# Fitting a minibinder to an Acinetobacter DUF3077 protein

A surface made largely of hydrocarbon poses an awkward chemical problem. Nonpolar side chains gain from being buried together, but they have little directional preference, so a binder must find one well-defined fit among many loose ones. This site, on a DUF3077 domain-containing protein from Acinetobacter, is such a surface, with loops and a few charged residues alongside its helices.

Target sequence, possibly one domain of the protein: MSIKELEIKKIDVGLAPSAIAQDIFTKAVSPVMGILKQEGGDAVKEFSFCAMWLAMGLYVNNLSTKDAEKALNHATTNIIIQLKKLRGEV

Starting 70-residue minibinder: SSKKTRALAVALAILIYKVGKIFQNGKNAKEKLQKFLSSLADFLEKLEDSDDEDAEEELEEFKEKAYKLL

Predicted starting complex, target first:
């Protein structure tokens, strides 16, 4: 897949914010991660970590450190619960 | 990995960050997001057609446009 085949201009900014985020992931992030895999495995890890770091920072930017820790711990716990379900790990 | 691959990864990280910042500021968020997405699409088309050694300069030009105009 080439960069020119990306559907970035088709991202629907009229959607609710969570739906816009999902549309961005589907139309831009996931296809580009496929391109990054072809160029090298470390690129996918580097992008994934940086994207996570920036998004987490934005999520908690206006919170106290205590509330930020609580929010991120809650999110991480829920992500792992879902991962265990997907993997068949109870 | 190539300089174009790294520029692609940086541009996607900027996309995620800018979406968040645009909605945090609230006013005209959808118009600003559409302008940013158009600018990103134009950059990505230019990046694909470019030589690897030009990638870092093109990325810096995109970053200036994205932060200054959007």
């Amino acid at each position: 897949m080439s960069i020119k085949e990306l559907e970035i201009k088709k991202i629907d900014v009229g959607l609710a914010p969570s739906a816009i985020a999902q549309d961005i992931f589907t139309k831009a992030v996931s296809p580009v991660m496929g391109i990054l895999k072809q160029e090298g495995g470390d690129a996918v890890k580097e992008f994934s970590f940086c994207a996570m770091w920036l998004a987490m920072g934005l999520y908690v930017n206006n919170l106290s450190t205590k509330d930020a820790e609580k929010a991120l711990n809650h999110a991480t716990t829920n992500i792992i619960i879902q991962l265990k379900k997907l993997r068949g790990e109870v | 990995s190539s300089k174009k691959t790294r520029a692609l990864a940086v541009a996607l990280a900027i996309l995620i960050y800018k979406v968040g910042k645009i909605f945090q500021n609230g006013k005209n968020a959808k118009e600003k997001l559409q302008k940013f997405l158009s600018s990103l699409a134009d950059f990505l088309e230019k990046l694909e057609d470019s030589d690897d050694e030009d990638a870092e300069e093109e990325l810096e030009e995109f970053k200036e446009k994205a932060y200054k105009l959007l």

All structures and binding changes here came from computation, not from experiment. The starting design had no reliably predicted binding position. Each step mutated the binder, starting from the best design so far, and was compared with that design.

## A9T/L12Q/L33R

The first step put polar side chains at binder A9 and L12 in helix 1 and L33 in helix 2, none of which had assignable contacts. The mutations weakened predicted binding and were dropped. The variant also lacked a reliable placement, so contacts could not explain the result.

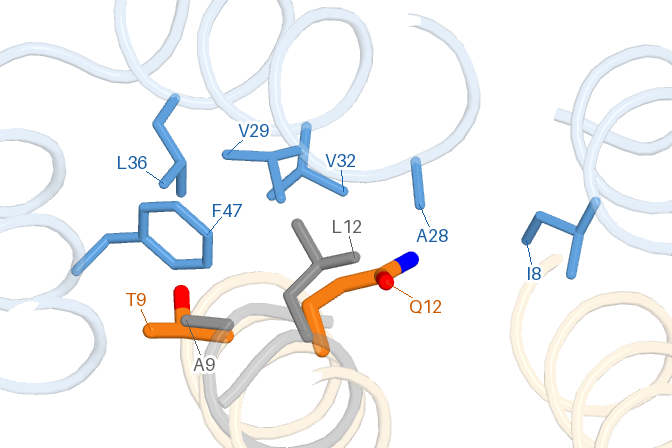
L12Q and A9T near target V32, L36 and F47, with old side chains gray, new ones orange and target residues blue. Dashes in these pictures mark polar contacts in a single prediction; the description keeps to bonds found in a majority of the models.

## A13L

Binder A13, in helix 1, likewise had no known partners. Predicted engagement of the target intensified with A13L, which became the best design so far. The complex now had a credible arrangement, with leucine against target F47, C50, A51 and L54. Its longer, branched side chain probably anchored the helix on a nonpolar patch that a methyl group could scarcely reach.

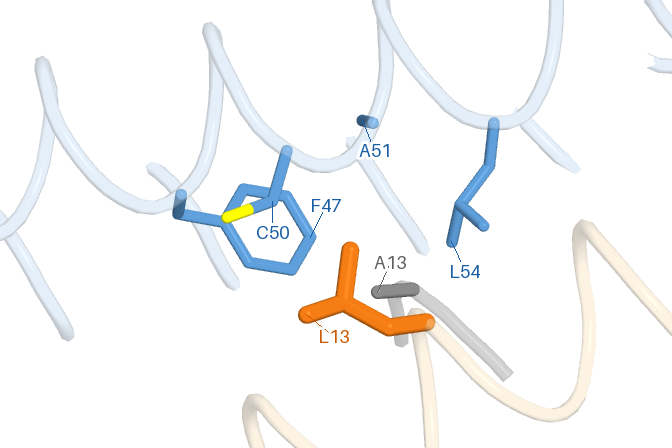
A13L with target F47, C50, A51 and L54.

## F23W/K30L/A41M

Binder F23 in helix 1 lay against target P17 and I20. In helix 2, K30 touched target G14, and A41 met target I8 and K9. After F23W/K30L/A41M, the binder was predicted to bind far more loosely, and the set was discarded. The defined binding position vanished. Added bulk at 23 or 41 may have interfered, but no single mutation could be blamed.

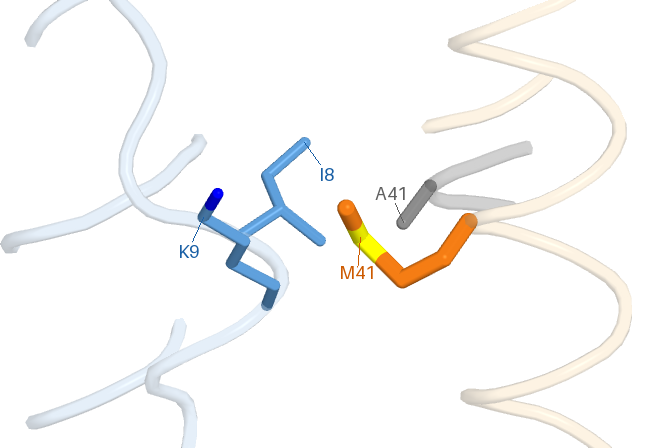
A41M with target I8 and K9.

## L12A

Binder L12, in helix 1, contacted target A28, V29, V32 and F47. After L12A, the computed affinity was higher, and the mutation was kept. Alanine retained only target V32 and F47, but binder A9 gained target L36 and binder I16 gained target V29. Trimming the leucine may have let the whole helix settle more favorably.

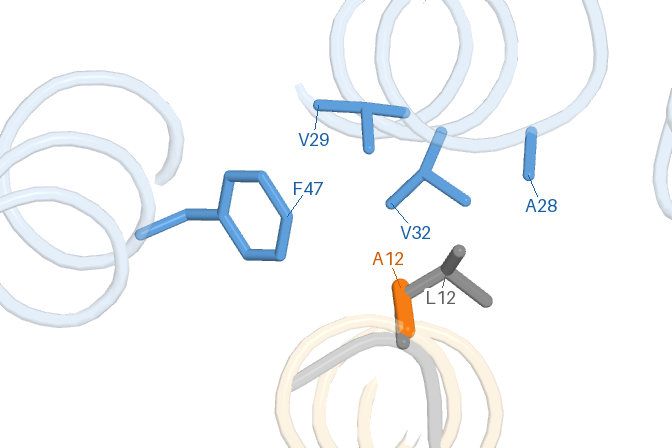
L12A with target A28, V29, V32 and F47.

## K30R

Binder K30 rested against G14 in a target loop. Introducing K30R raised the predicted affinity, so it was carried forward. Arginine hydrogen-bonded to the backbone of target V13, G14 and L15, although binder L33 lost target I20. A guanidinium group can donate to several carbonyls at once, which probably suited this loop better than lysine's single amine.

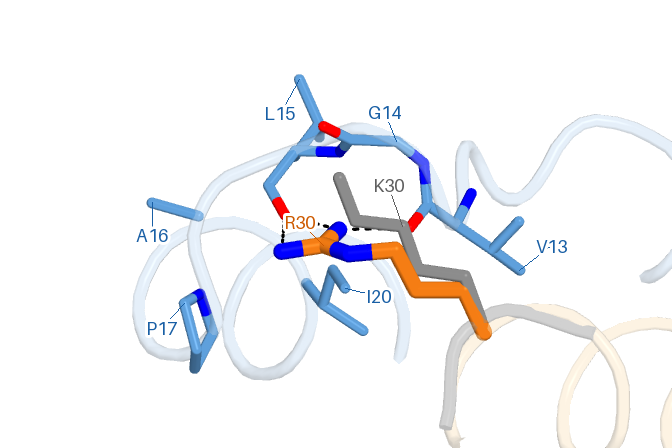
K30R beside target V13, G14 and L15.

## A12V/L33I/E48A

Binder A12 touched target V32 and F47, and L33 touched target V13, while E48 in helix 2 only grazed target S2 and I3. A12V/L33I/E48A had essentially no effect on predicted binding and was not adopted.

Valine added target A28 and V29, isoleucine kept target V13, and alanine met target I3 and K4. Binder D49 also formed a salt bridge with target K4. Either these changes mattered little or their effects canceled.

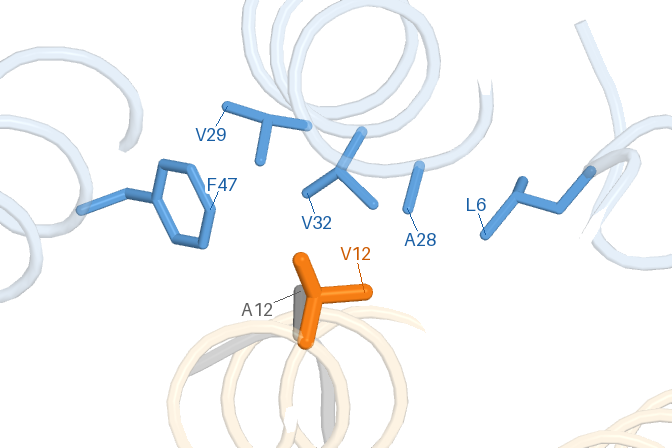
A12V with target A28, V29, V32 and F47.

## S2A/A9V/F23Y

Binder S2, near the N-terminus, brushed target E39. Binder A9 sat against target L36 and F47, and F23 against target I20. Modelled engagement by the S2A/A9V/F23Y variant waned sharply, and it was set aside.

Residue 2 still brushed target E39, but valine lost target F47 and tyrosine only skimmed target V13, P17 and I20. Crowding at 9 or a poorly accommodated hydroxyl at 23 could have been responsible.

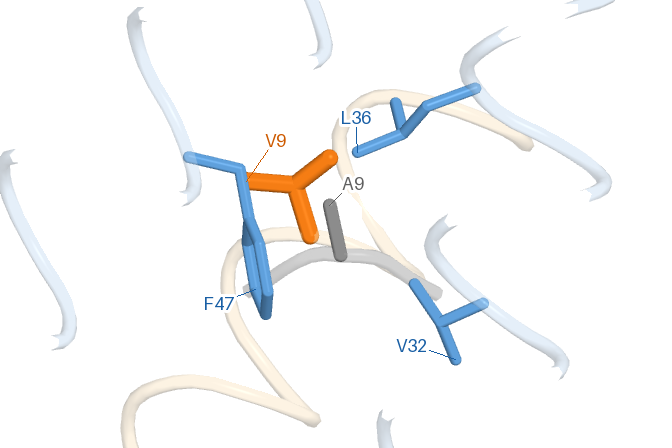
A9V with target V32, L36 and F47.

## L13A

This step restored the original alanine at binder L13, which covered target F47, C50, A51 and L54. After L13A, the binder was expected to bind much more loosely, so leucine stayed. Alanine made only glancing contact with target F47 and L54. The later gains evidently could not substitute for filling this patch.

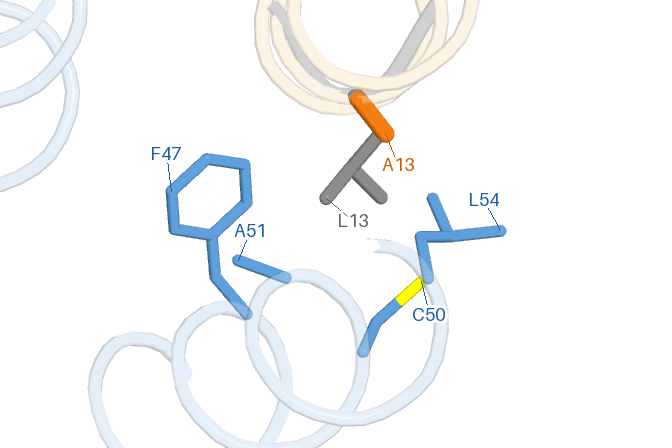
L13A with target F47, C50, A51 and L54.

## L47Y

Binder L47, in helix 2, had no persistent target contact. After L47Y, the predicted affinity was far lower, and the mutation was rejected. Tyrosine found no steady partner either. Elsewhere, binder L8 lost target V32 and I35 and binder A41 lost target I8, while binder T5 gained target I35. The ring may have disturbed the binder's own packing and shifted the interface indirectly.

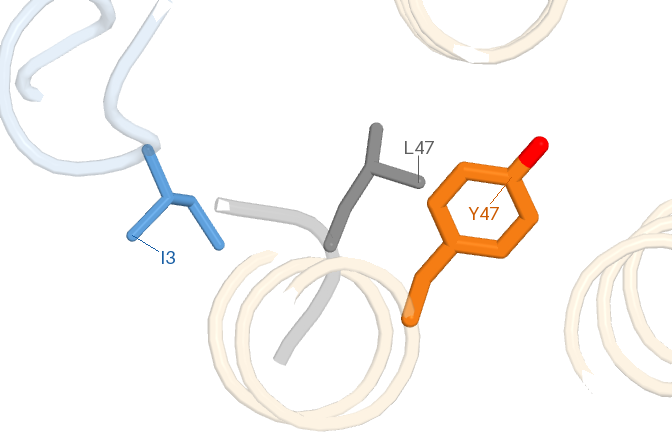
L47Y with target I3.

## L40F/L44V/D51E

In helix 2, binder L40 contacted target I8, and L44 contacted target I3 and I8. Binder D51, in a loop, had no steady partner. Introducing L40F/L44V/D51E raised the computed affinity, and all three were kept.

Phenylalanine stayed on target I8, valine switched to target L6, and glutamate remained unengaged. A larger residue beside a smaller one may have matched this aliphatic stretch better, though their contributions were not separated.

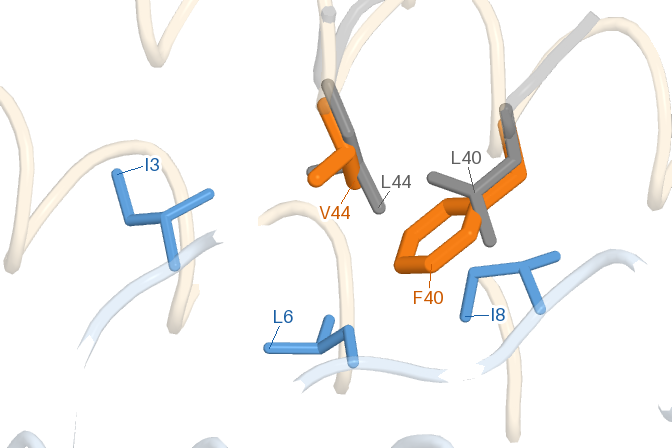
L44V and L40F with target I3, L6 and I8.

## L8M/Y17L/E48K

In helix 1, binder L8 met target L6 and V32, and Y17 met target L58. Binder E48 lay against target I3 and K4. L8M/Y17L/E48K greatly weakened predicted binding and was dropped.

Leucine kept target L58, but methionine moved to target M1 and I3, and lysine paired with target E5. Binder E45 lost its salt bridge to target K9 and ended up near the like-charged target E5. The new ion pair apparently could not pay for this rearrangement.

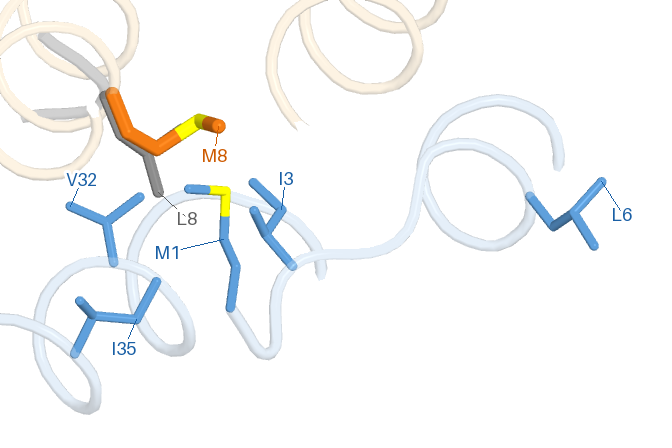
L8M with target M1, I3, L6, V32 and I35.

## F23M

Binder F23 was resting on target I20. Predicted engagement by the F23M variant persisted roughly unchanged, and phenylalanine was retained. Methionine touched target P17 instead. Exchanging one nonpolar contact for another seemed an even trade, suggesting that an aromatic ring was unnecessary here.

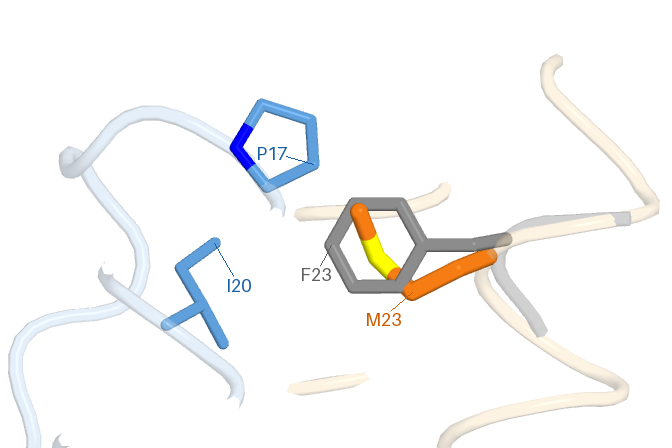
F23M with target P17 and I20.

## V19A/F23M/Y67F

Binder V19, in helix 1, contacted target I24, and F23 contacted target I20. Binder Y67, in helix 3, had no lasting target contact. After V19A/F23M/Y67F, the binder was predicted to bind tighter, and this became the best design so far.

Residues 19 and 23 now only brushed their partners, and 67 remained unengaged. Binder L8 gained target I3 and V44 gained target I8, while binder Y17 lost target L58 and L37 lost target I8. Since F23M alone was neutral, the gain probably involved the other mutations, but the contacts offered no clear explanation.

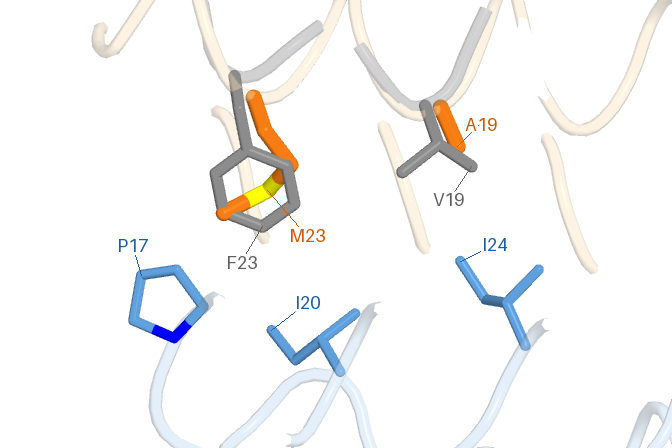
F23M and V19A with target P17, I20 and I24.

## A9Y/L47K/E48K

Binder A9 touched target L36 and F47, L47 grazed target I3, and E48 lay against target I3 and K4. After A9Y/L47K/E48K, the modelled affinity was much lower, and none was kept.

Tyrosine retained only target F47, neither lysine found a steady partner, and binder L8, I16 and V44 each lost a contact. A bulky ring at 9 may have wedged the helices apart, and positive charges near target K4 may have added to the cost.

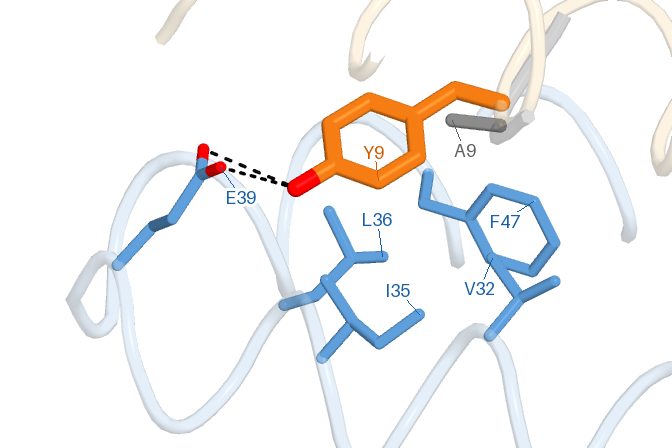
A9Y with target V32, L36 and F47.

## L13Q/K21I/E45W

Binder L13 occupied its patch around target F47, K21 in helix 1 touched target L58, and E45 in helix 2 paired with target K9. Introducing L13Q/K21I/E45W lowered the predicted affinity, so the set was discarded.

Isoleucine kept target L58, but glutamine reached only target F47 and C50, and tryptophan traded the salt bridge for contact with target E5. Both the polar amide on a greasy patch and the missing ion pair were plausible causes.

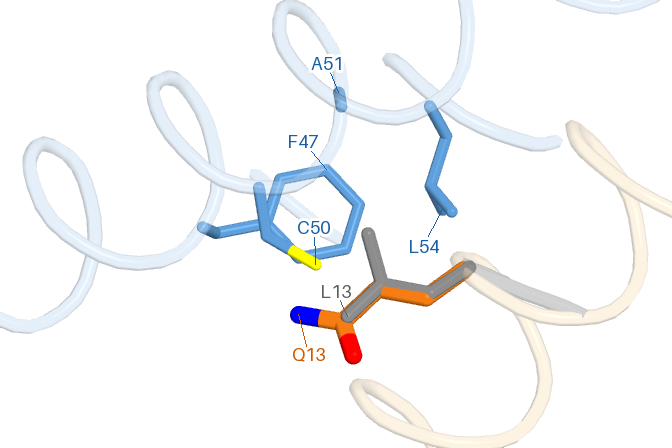
L13Q with target F47, C50, A51 and L54.

## Q24A/R30K/L37F

Binder Q24, in helix 1, hydrogen-bonded to target N61 and the backbone of target L58. Binder R30 bonded to the target's V13–L15 backbone, and L37 in helix 2 touched target I11. Q24A/R30K/L37F severely weakened predicted binding and was rejected.

Phenylalanine spread across target I8, I11, V13 and I24, but both sets of hydrogen bonds disappeared. Their loss probably outweighed the wider packing, consistent with the earlier advantage of arginine over lysine.

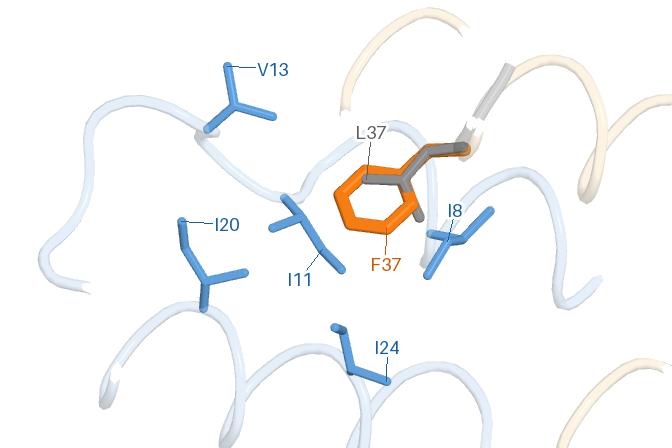
L37F with target I8, I11, V13 and I24.

## L13V

Binder L13 spanned target F47, C50, A51 and L54. Computed engagement by the L13V variant waned, and leucine stayed. Valine held target F47 and C50 but missed A51 and L54, and binder I16 also lost target A51. Although nonpolar, valine was probably too short to cover the patch.

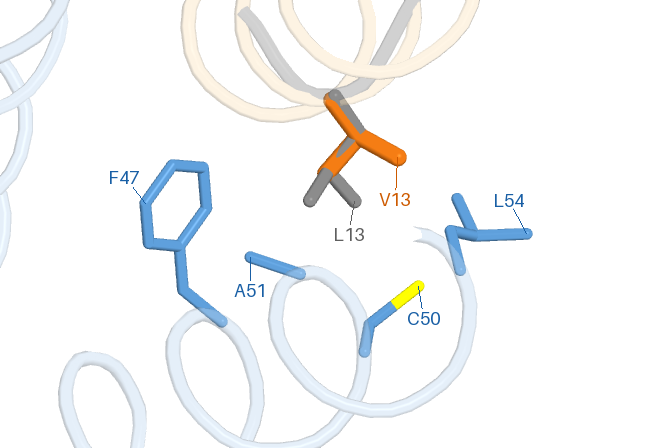
L13V with target F47, C50, A51 and L54.

## S1A/Q34L/E48D

Binder S1 brushed target E39, Q34 in helix 2 brushed target I11 and V13, and E48 contacted target I3 and K4. After S1A/Q34L/E48D, the binder was expected to bind about as before, and the set was not adopted.

Alanine settled against target E39 and leucine against target V13, while aspartate added a salt bridge to target K4. These additions may have been too exposed to solvent to contribute much.

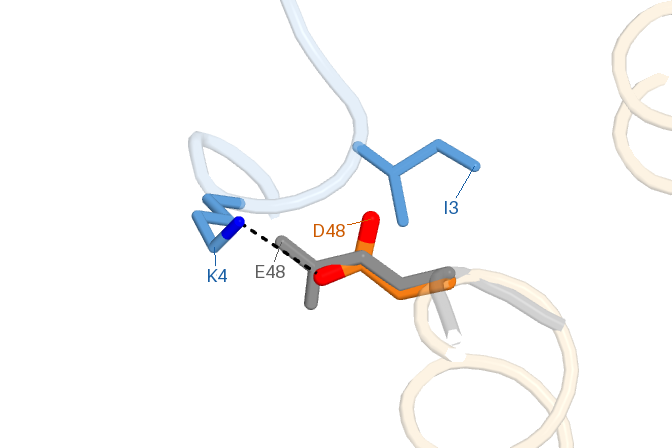
E48D with target I3 and K4.

## L13Y

Here tyrosine replaced binder L13 against target F47, C50, A51 and L54. After L13Y, the predicted affinity was far lower, and the mutation was dropped. Tyrosine kept three of those partners but lost target A51. Its rigid, hydroxyl-tipped ring probably fitted poorly where leucine's branched tip had nestled.

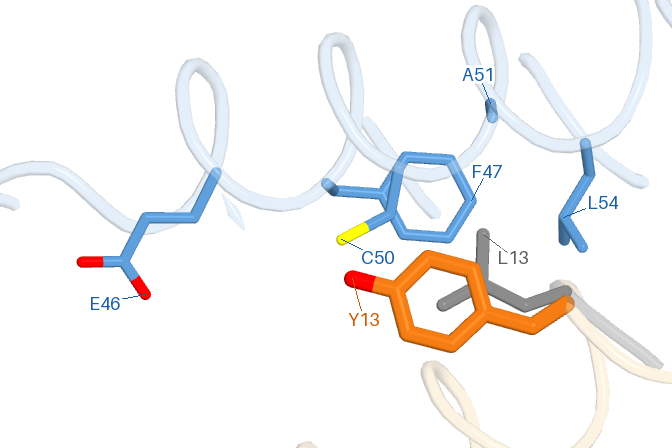
L13Y with target F47, C50, A51 and L54.

## What this target wants from a binder

The best design overall carried L12A/A13L/V19A/F23M/K30R/L40F/L44V/D51E/Y67F. It was predicted to bind far better than the start, with a confidently modelled interface.

Final sequence: SSKKTRALAVAALILIYKAGKIMQNGKNAREKLQKFLSSFADFVEKLEDSEDEDAEEELEEFKEKAFKLL

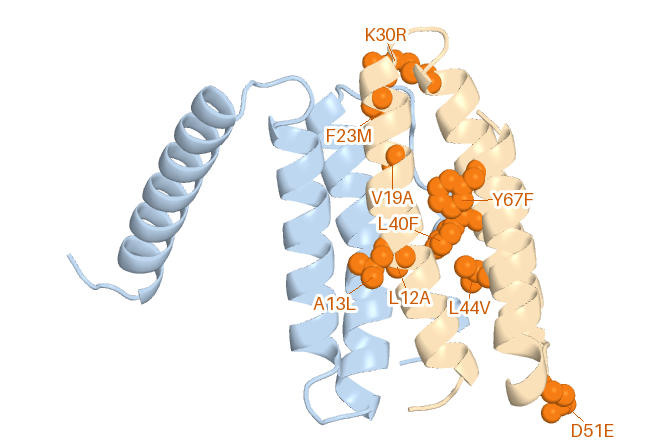
The final complex, with the target pale blue, the binder pale orange and side chains that differ from the start as orange spheres.

The predictions most clearly favored leucine at binder position 13, against target F47, C50, A51 and L54. Alanine, valine and tyrosine each did worse there. Nearby, they favored small residues: alanine over leucine at 12, and, on evidence from combined mutations only, alanine at 9. Binder L8 and I16 extended this nonpolar face.

On helix 2, the predictions favored arginine at 30 for bonding to the target's loop backbone, and nonpolar F40 and V44, introduced together, against target I8 and L6. Binder Q24 and E45 supplied hydrogen bonds and a salt bridge, though neither was tested alone.

The predictions argued against tyrosine at 47, despite its lack of steady target contact. They also disfavored combinations containing lysine at 48 or larger aromatics at 23. Overall, they rewarded side chains sized to their patch, and extra contacts alone did not ensure better predicted binding.